The target was a [ribosomal protein bS18]-alanine N-acetyltransferase from a Clostridiales bacterium.

Target sequence: MIIREWKIADNEVIEALERECFKTPWTREMLDGSFTLNNFAGFIADENGSVAGYIGVIYDEWDGEILNVAVRESERKKGYGKALMQTALDFLKEKGKENVFLEVRRGNIVAQNLYFSLGFTKIGERKKYYENTEDAFVLGKKLR

Starting nanobody (VHH), numbered sequentially rather than by an antibody scheme: EVQLVESGGGLVQAGGSLRLSCVASGITIEDNAMAWYRQPPGNERDWVATIRLTWPRSADSVKGRFTVSRDNAKNTLYLQMNSLEPEDTATYYCWDITNHIWGQGTLVTVSS

Predicted structure:
């Protein structure tokens, strides 16, 4: 497994993976649009030339936000999610960010446990949330 | 239909003030991570300010001059812009980071 930079050329494969992983996937326009920002970075878990997962981050001068993290269903439980998250956290720490934030569905216990194991804590809640039916937790982690 | 609609832009002289609004419909923006970006003519979109929960942040280039806020009752995000400079000339965009939705933009022109 190799973690590499997510490039705009990957968006065709990532669009397909979004449709496989999410009920309301990001559109190709949204994926391509991220690359028009000077403060977006993304990483890909590459297994022998095949995309197993990805993570996207956006950051400002102070903090980072993890936008999406996904692992292909057939590739789950192989440590890709943790590897992608750790790569994003290391990137944001190297950029000198104070905090990193993310949102996770209330019912997504597996993802929540991963994030807690990486040092995230619950700092709030958001109503009217993912796919308009389920609350989300707002998690945060200090990077320094 | 989900929309973010910016307004309040216009022509203003250097040293002046404007208040931009971003009205959301089809979604509720309460507690969403929300941001203002700006795109100067011929350039990329640059981050201006973000509000998460109750915590605002702003770019160093606008620090002390611009303030992001929101009114949950009106489902509206604001950008108060003071001490405007010609380099603040740009199209200003509202972005719902949580839902990954952009507004259409409102043009601010600052004349010397």
């Amino acid at each position: 497994m190799i973690i590499r930079e997510w490039k705009i050329a990957d968006n065709e494969v990532i669009e397909a993976l979004e449709r496989e992983c999410f009920k309301t996937p990001w559109t190709r326009e949204m994926l391509d649009g991220s690359f028009t920002l000077n403060n977006f970075a993304g990483f890909i878990a590459d297994e022998n030339g095949s995309v197993a997962g990805y993570i996207g981050v956006i950051y400002d001068e102070w903090d980072g936000e993890i936008l999406n993290v996904a692992v292909r269903e057939s590739e789950r439980k192989k440590g890709y999610g943790k590897a992608l998250m750790q790569t994003a956290l290391d990137f944001l720490k190297e950029k000198g960010k104070e905090n990193v934030f993310l949102e996770v569905r209330r019912g997504n216990i597996v993802a929540q446990n991963l994030y807690f194991s990486l040092g995230f804590t619950k700092i709030g809640e958001r109503k009217k949330y993912y796919e308009n039916t389920e609350d989300a937790f707002v998690l945060g982690k200090k990077l320094r | 239909e989900v929309q973010l609609v910016e307004s309040g832009g216009g022509l203003v002289q250097a040293g002046g003030s404007l208040r931009l609004s971003c009205v959301a419909s089809g979604i509720t923006i309460e507690d969403n991570a929300m941001a203002w970006y700006r795109q100067p003519p011929g350039n990329e979109r640059d981050w201006v300010a973000t509000i998460r929960l109750t915590w605002p942040r702003s770019a160093d280039s606008v620090k002390g001059r611009f303030t992001v806020s929101r009114d949950n009752a009106k489902n509206t995000l604001y950008l108060q812009m003071n001490s405007l400079e010609p380099e603040d000339t740009a199209t200003y965009y509202c972005w719902d980071i949580t839902n990954h939705i952009w507004g259409q933009g409102t043009l601010v022109t600052v004349s010397s």

Every structure and every effect on binding described here was predicted by computation, not measured.

The first variant, T98S/H100Y, altered the binder's CDR3, where Thr98 had hydrogen-bonded to target Glu103 and rested against Arg126, and His100 had lain against target Trp26 and Met30. It was predicted to bind more tightly and became the template, the design on which further edits were made. Ser98 kept both partners, while Tyr100 retained the packing and added hydrogen bonds to target Ser34 and the backbone of Met30 and Ser34. The longer, hydroxyl-tipped side chain plausibly helped, although neither edit was tested alone.

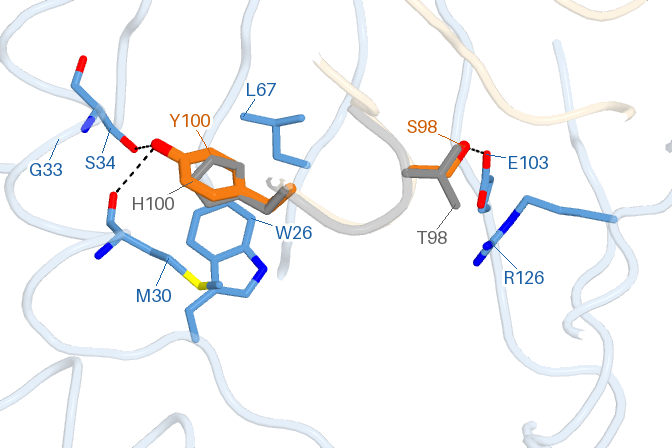
T98S/H100Y, with old side chains in gray, new ones in orange and target residues, including Trp26, Met30, Ser34 and Glu103, in blue. Dashes in these pictures mark polar contacts in a single prediction; the text counts only contacts that most of the models share.

L53F enlarged a CDR2 leucine that had leaned on target Ile123. The modelled interaction got stronger, and the edit was carried into the template. Phe53 lay against target Gly124 and Val138, suggesting that a flat ring suited the surface beside the glycine, even though binder Arg52 lost a salt bridge to target Asp60.

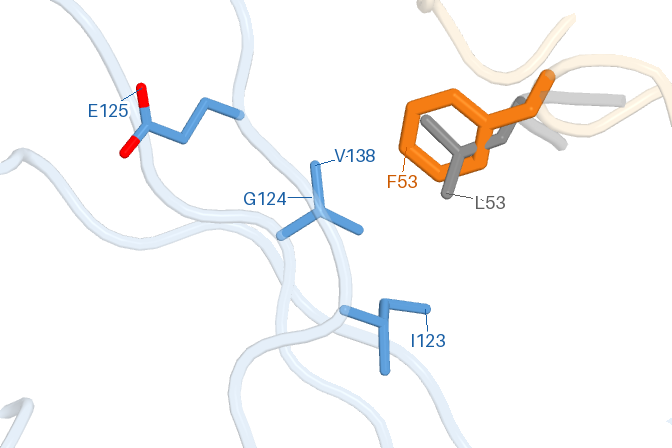
L53F beside target Ile123, Gly124 and Val138.

In W95S/S98V, the replaced CDR3 residues were Trp95, which had contacted target Ile58, and Ser98, hydrogen-bonded to target Glu103. The variant scored about level with the template and was not adopted. Ser95 had no stable partner, and Val98 sat against target Glu65 and Glu103. New hydrogen bonds from binder Asn99 to target Tyr129 and from binder Tyr100 to the backbone of target Gly33 may have offset the losses.

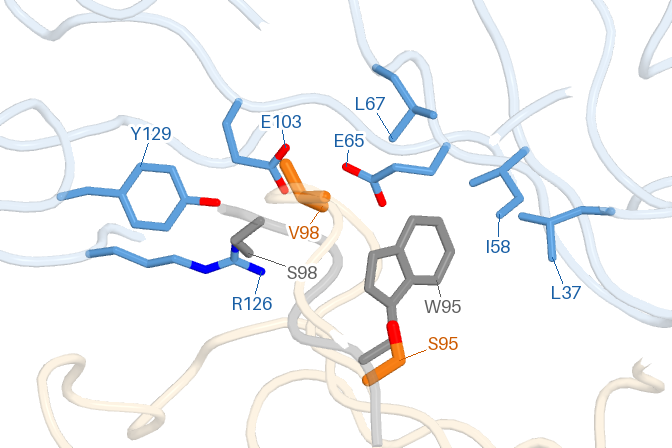
W95S/S98V near target Ile58, Glu65 and Glu103.

Y100D put aspartate in place of the CDR3 tyrosine that engaged target Trp26, Met30 and Ser34. Predicted binding was far weaker. No reliable arrangement of the complex emerged, but a short, charged side chain probably could not cover the nonpolar tryptophan and methionine.

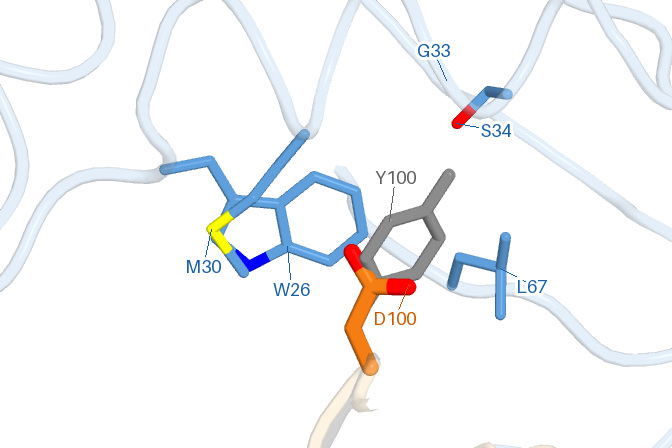
Y100D with target Trp26, Met30 and Ser34.

T50G/R57Y changed two CDR2 residues: Thr50 had grazed target Asp60, while Arg57 had lain on target Trp62 and formed salt bridges with Asp63 and Glu98. The variant scored far below the template and could not be placed on the target with confidence. Lost charge pairing or a more flexible backbone at the glycine could have been responsible.

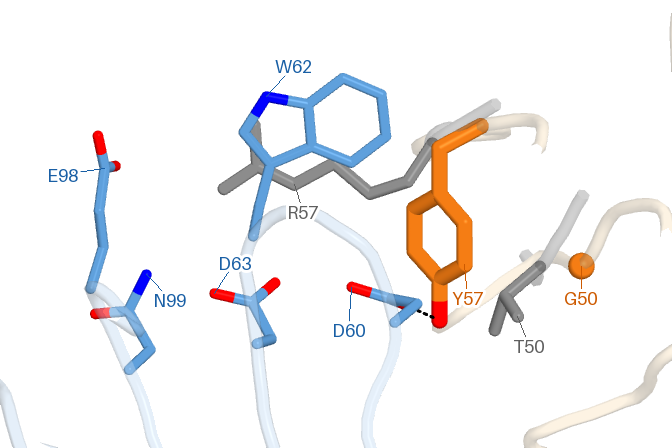
T50G/R57Y near target Asp60, Trp62, Asp63 and Glu98.

D31E/F53L lengthened the CDR1 aspartate beside target Arg126 and restored leucine where Phe53 had met target Gly124 and Val138. The modelled interaction got much weaker. Glu31 still touched Arg126, but Leu53 only brushed target Ile123 and Gly124. This agreed with the earlier preference for phenylalanine, though Glu31 may have added to the cost.

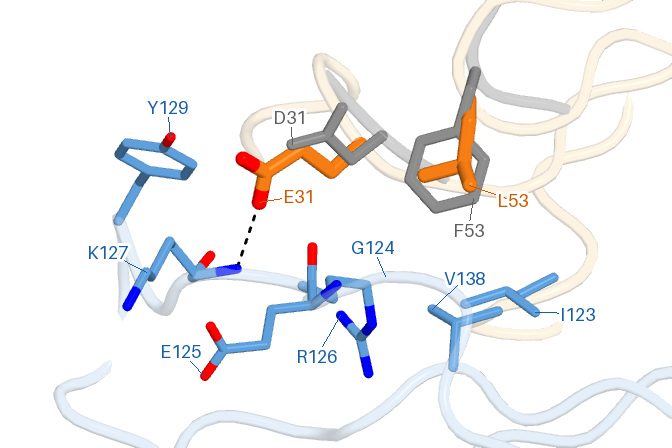
D31E/F53L beside target Gly124, Arg126 and Val138.

I27Y/Y100M combined an edit at CDR1 Ile27, which had no persistent contact, with replacement of the tyrosine on target Trp26, Met30 and Ser34. It was predicted to bind more weakly. Tyr27 found no lasting partner, while Met100 packed against target Trp26, Met30 and Leu67 without the hydrogen bonds, suggesting that nonpolar contact alone was an incomplete substitute.

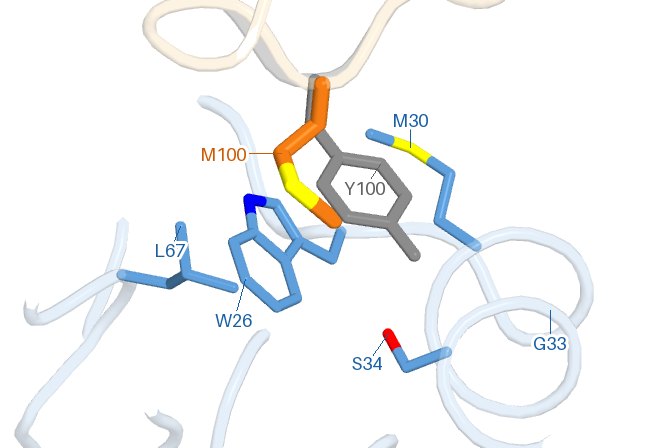
Y100M among target Trp26, Met30, Ser34 and Leu67.

R52N/S98A replaced CDR2 Arg52, which had paired with target Glu65 and touched Phe101, and CDR3 Ser98, the hydrogen-bond partner of target Glu103. The variant scored far below the template and gave no dependable model of the complex. Since position 98 had earlier given up its hydroxyl without a net penalty, the missing arginine was the likelier cause.

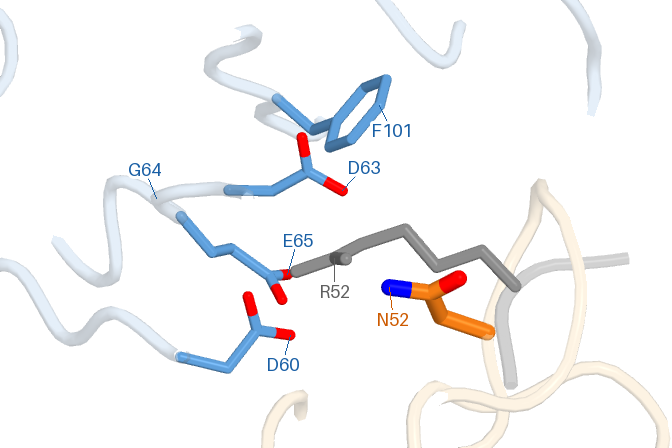
R52N near target Glu65 and Phe101.

N32S shortened a CDR1 residue that had hydrogen-bonded to target Arg126. Predicted binding was essentially unchanged, and the template kept Asn32. Ser32 also bonded to Arg126, so either small polar side chain apparently served.

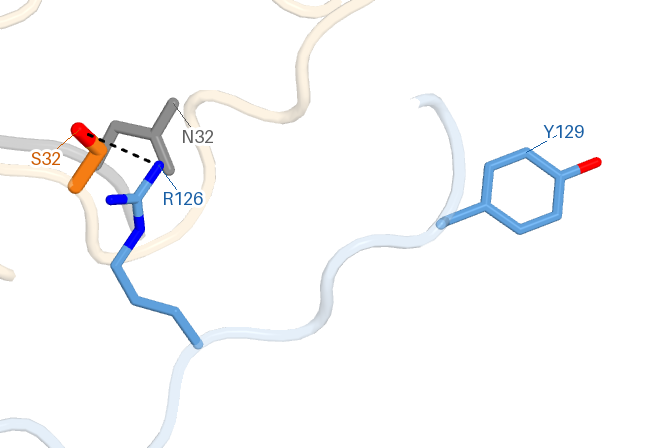
N32S beside target Arg126 and Tyr129.

In T28V/A59Y, the edits fell on CDR1 Thr28, which had rested on target Tyr129, and CDR2 Ala59, in marginal contact with target Glu61. The modelled interaction became far weaker. Val28 met target Tyr130, and Tyr59 settled on target Trp62, while binder Arg57 lost that tryptophan and its salt bridges. The bulky tyrosine may have displaced the arginine.

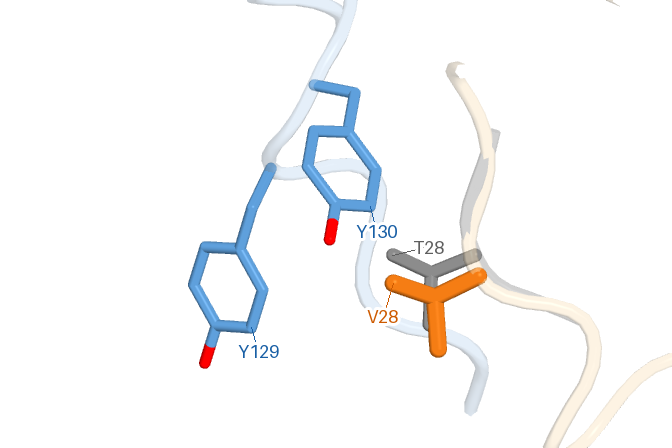
T28V with target Tyr129 and Tyr130.

T28A/F53T trimmed both the threonine on target Tyr129 and the phenylalanine on target Gly124 and Val138. This variant was predicted to bind much more weakly. Ala28 still reached Tyr129, whereas Thr53 made no lasting contact, pointing to the missing ring as the probable cause.

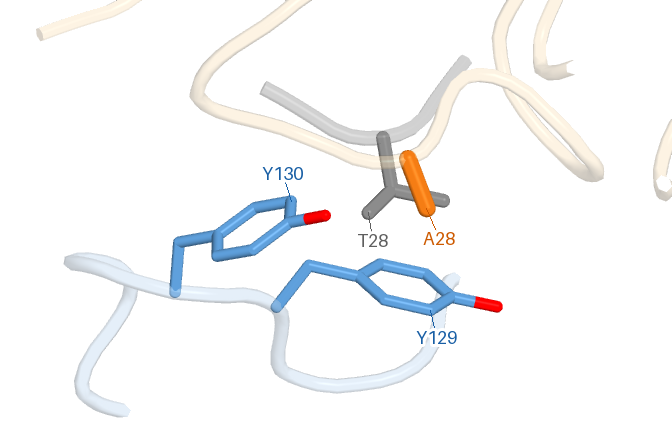
T28A with target Tyr129 and Tyr130.

S98E introduced a carboxylate where the CDR3 serine had bonded to target Glu103 and touched Arg126. It scored far below the template. The new glutamate gained a salt bridge to Arg126 and a backbone hydrogen bond with target Tyr129, but lay close to Glu103, and repulsion between the acids probably outweighed these gains.

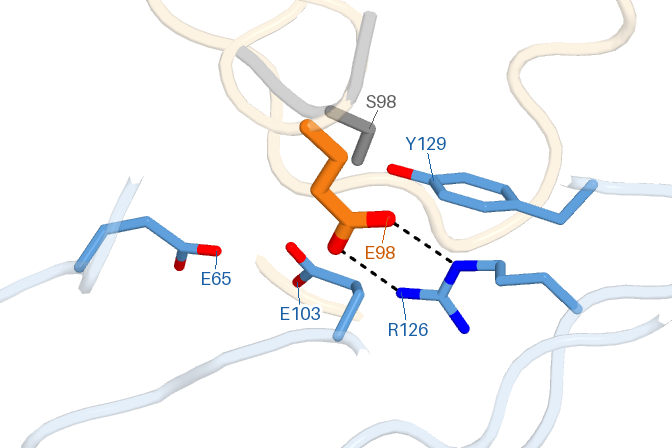
S98E among target Glu103, Arg126 and Tyr129.

F53Y/R57K altered the CDR2 ring on target Gly124 and Val138 and the arginine spanning target Trp62, Asp63 and Glu98. Predicted binding weakened sharply. Tyr53 bonded to the backbone of target Glu125 but left Val138, and Lys57 kept Trp62 and Asp63 but not Glu98. Binder Asp31 and Asn32 also lost target Arg126, so several small disruptions may have accumulated.

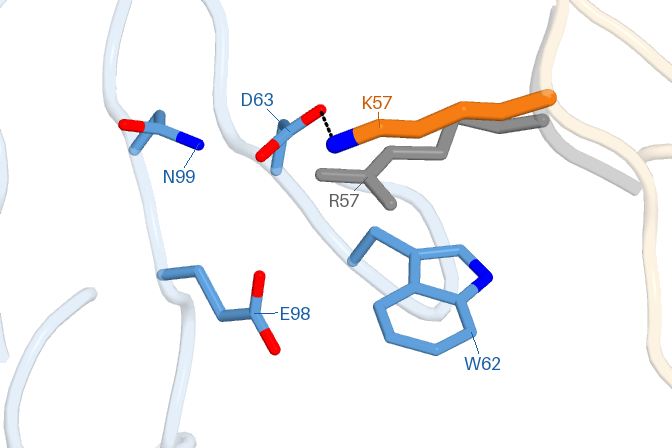
R57K beside target Trp62, Asp63 and Glu98.

G26N/R57S changed the same arginine together with CDR1 Gly26, which had skimmed target Tyr130. The variant scored below the template. Asn26 remained peripheral, and Ser57 only grazed target Asp60 and Trp62, so the lost salt bridges probably mattered. The contacts did not clearly explain why the drop was smaller than in the lysine variant.

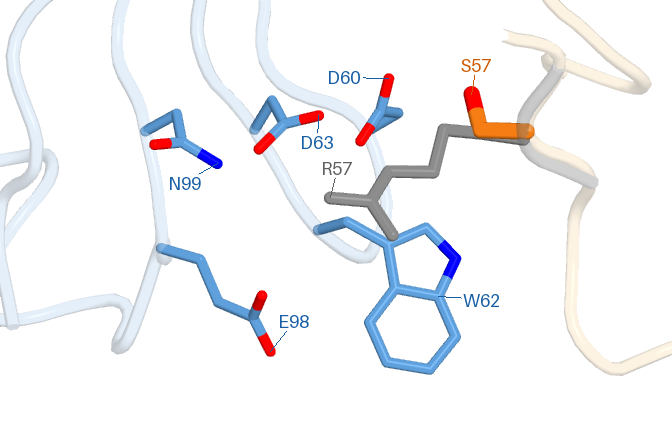
R57S near target Asp60, Trp62, Asp63 and Glu98.

T50M placed a longer side chain at the CDR2 position that had lightly touched target Asp60. The modelled interaction got much weaker. Met50 made no closer contact, while binder Trp47 lost target Trp62 and binder Arg57 lost target Glu98. The extra bulk may have shifted these neighbours.

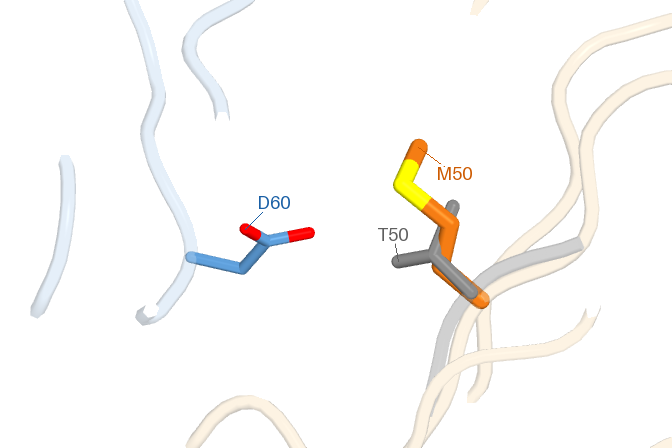
T50M beside target Asp60.

D31L/Y100R replaced the CDR1 aspartate against target Arg126 and the CDR3 tyrosine on target Trp26, Met30 and Ser34. It was predicted to bind far more weakly. Leu31 merely brushed target Glu125, and binder Asn32 lost its bond to Arg126. Arg100 kept Trp26 and bonded to the backbone of target Leu67 but gave up Met30 and Ser34, so either site could have contributed.

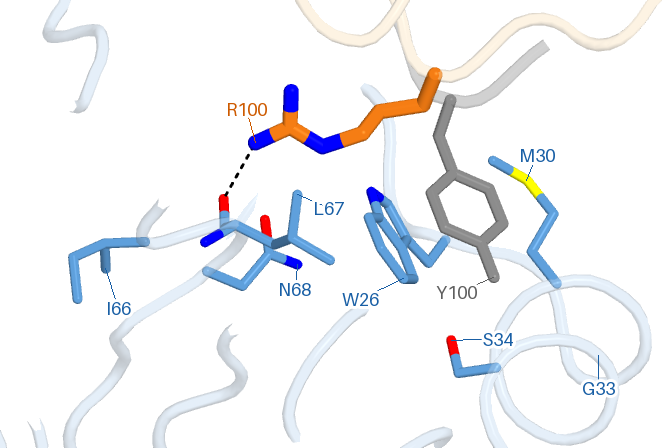
Y100R among target Trp26, Met30, Ser34 and Leu67.

T54E/S58F edited CDR2 at Thr54, which had no stable partner, and Ser58, which had scarcely reached target Glu61 and Trp62. The variant scored above the template and replaced it. Glu54 likewise had no stable partner, while Phe58 made a backbone hydrogen bond with Trp62. Because such a bond needs no ring, the benefit may have come from local backbone positioning, but neither edit could be credited alone.

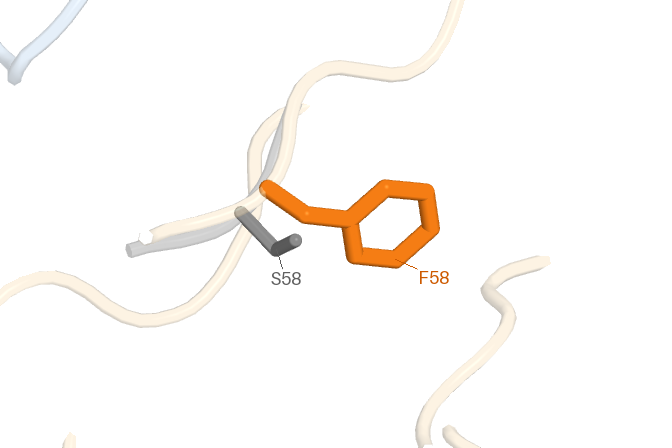
S58F, with no target residue near enough to be drawn.

That variant was the best design overall. It carried L53F/T54E/S58F/T98S/H100Y and was predicted to bind far more tightly than the starting nanobody, with a confidently modelled interface.

Final sequence: EVQLVESGGGLVQAGGSLRLSCVASGITIEDNAMAWYRQPPGNERDWVATIRFEWPRFADSVKGRFTVSRDNAKNTLYLQMNSLEPEDTATYYCWDISNYIWGQGTLVTVSS

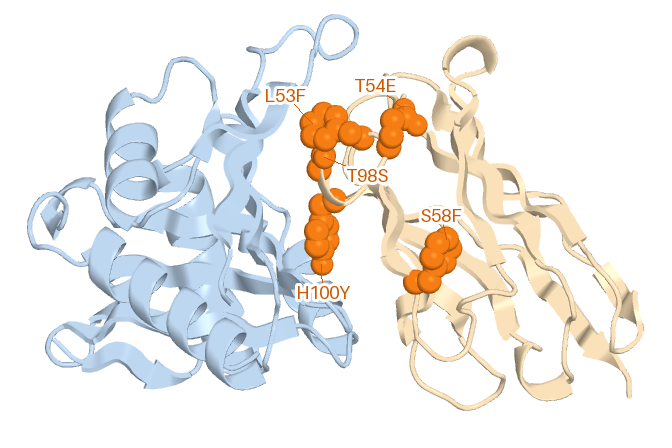
The final complex, with the target in pale blue, the binder in pale orange and side chains that differ from the start as orange spheres.

Overall, the predictions favored a binder with phenylalanine at 53, against target Gly124 and Val138, and tyrosine at 100, combining packing on target Trp26 and Met30 with hydrogen bonds around Ser34. They also favored arginines at 52 and 57, facing target Glu65 and the Asp63 and Glu98 pair respectively, although both were only changed alongside other residues. Small, uncharged side chains suited binder position 98, beside target Glu103, and small polar ones suited position 32, beside target Arg126. Framework Tyr37, Trp47 and Trp102 of the binder also made contacts but were never varied. The predictions disfavored acids at binder positions 98 and 100, smaller residues at 53, methionine at 50 and possibly bulk at 59, the last two coinciding with disrupted salt bridges from binder Arg57.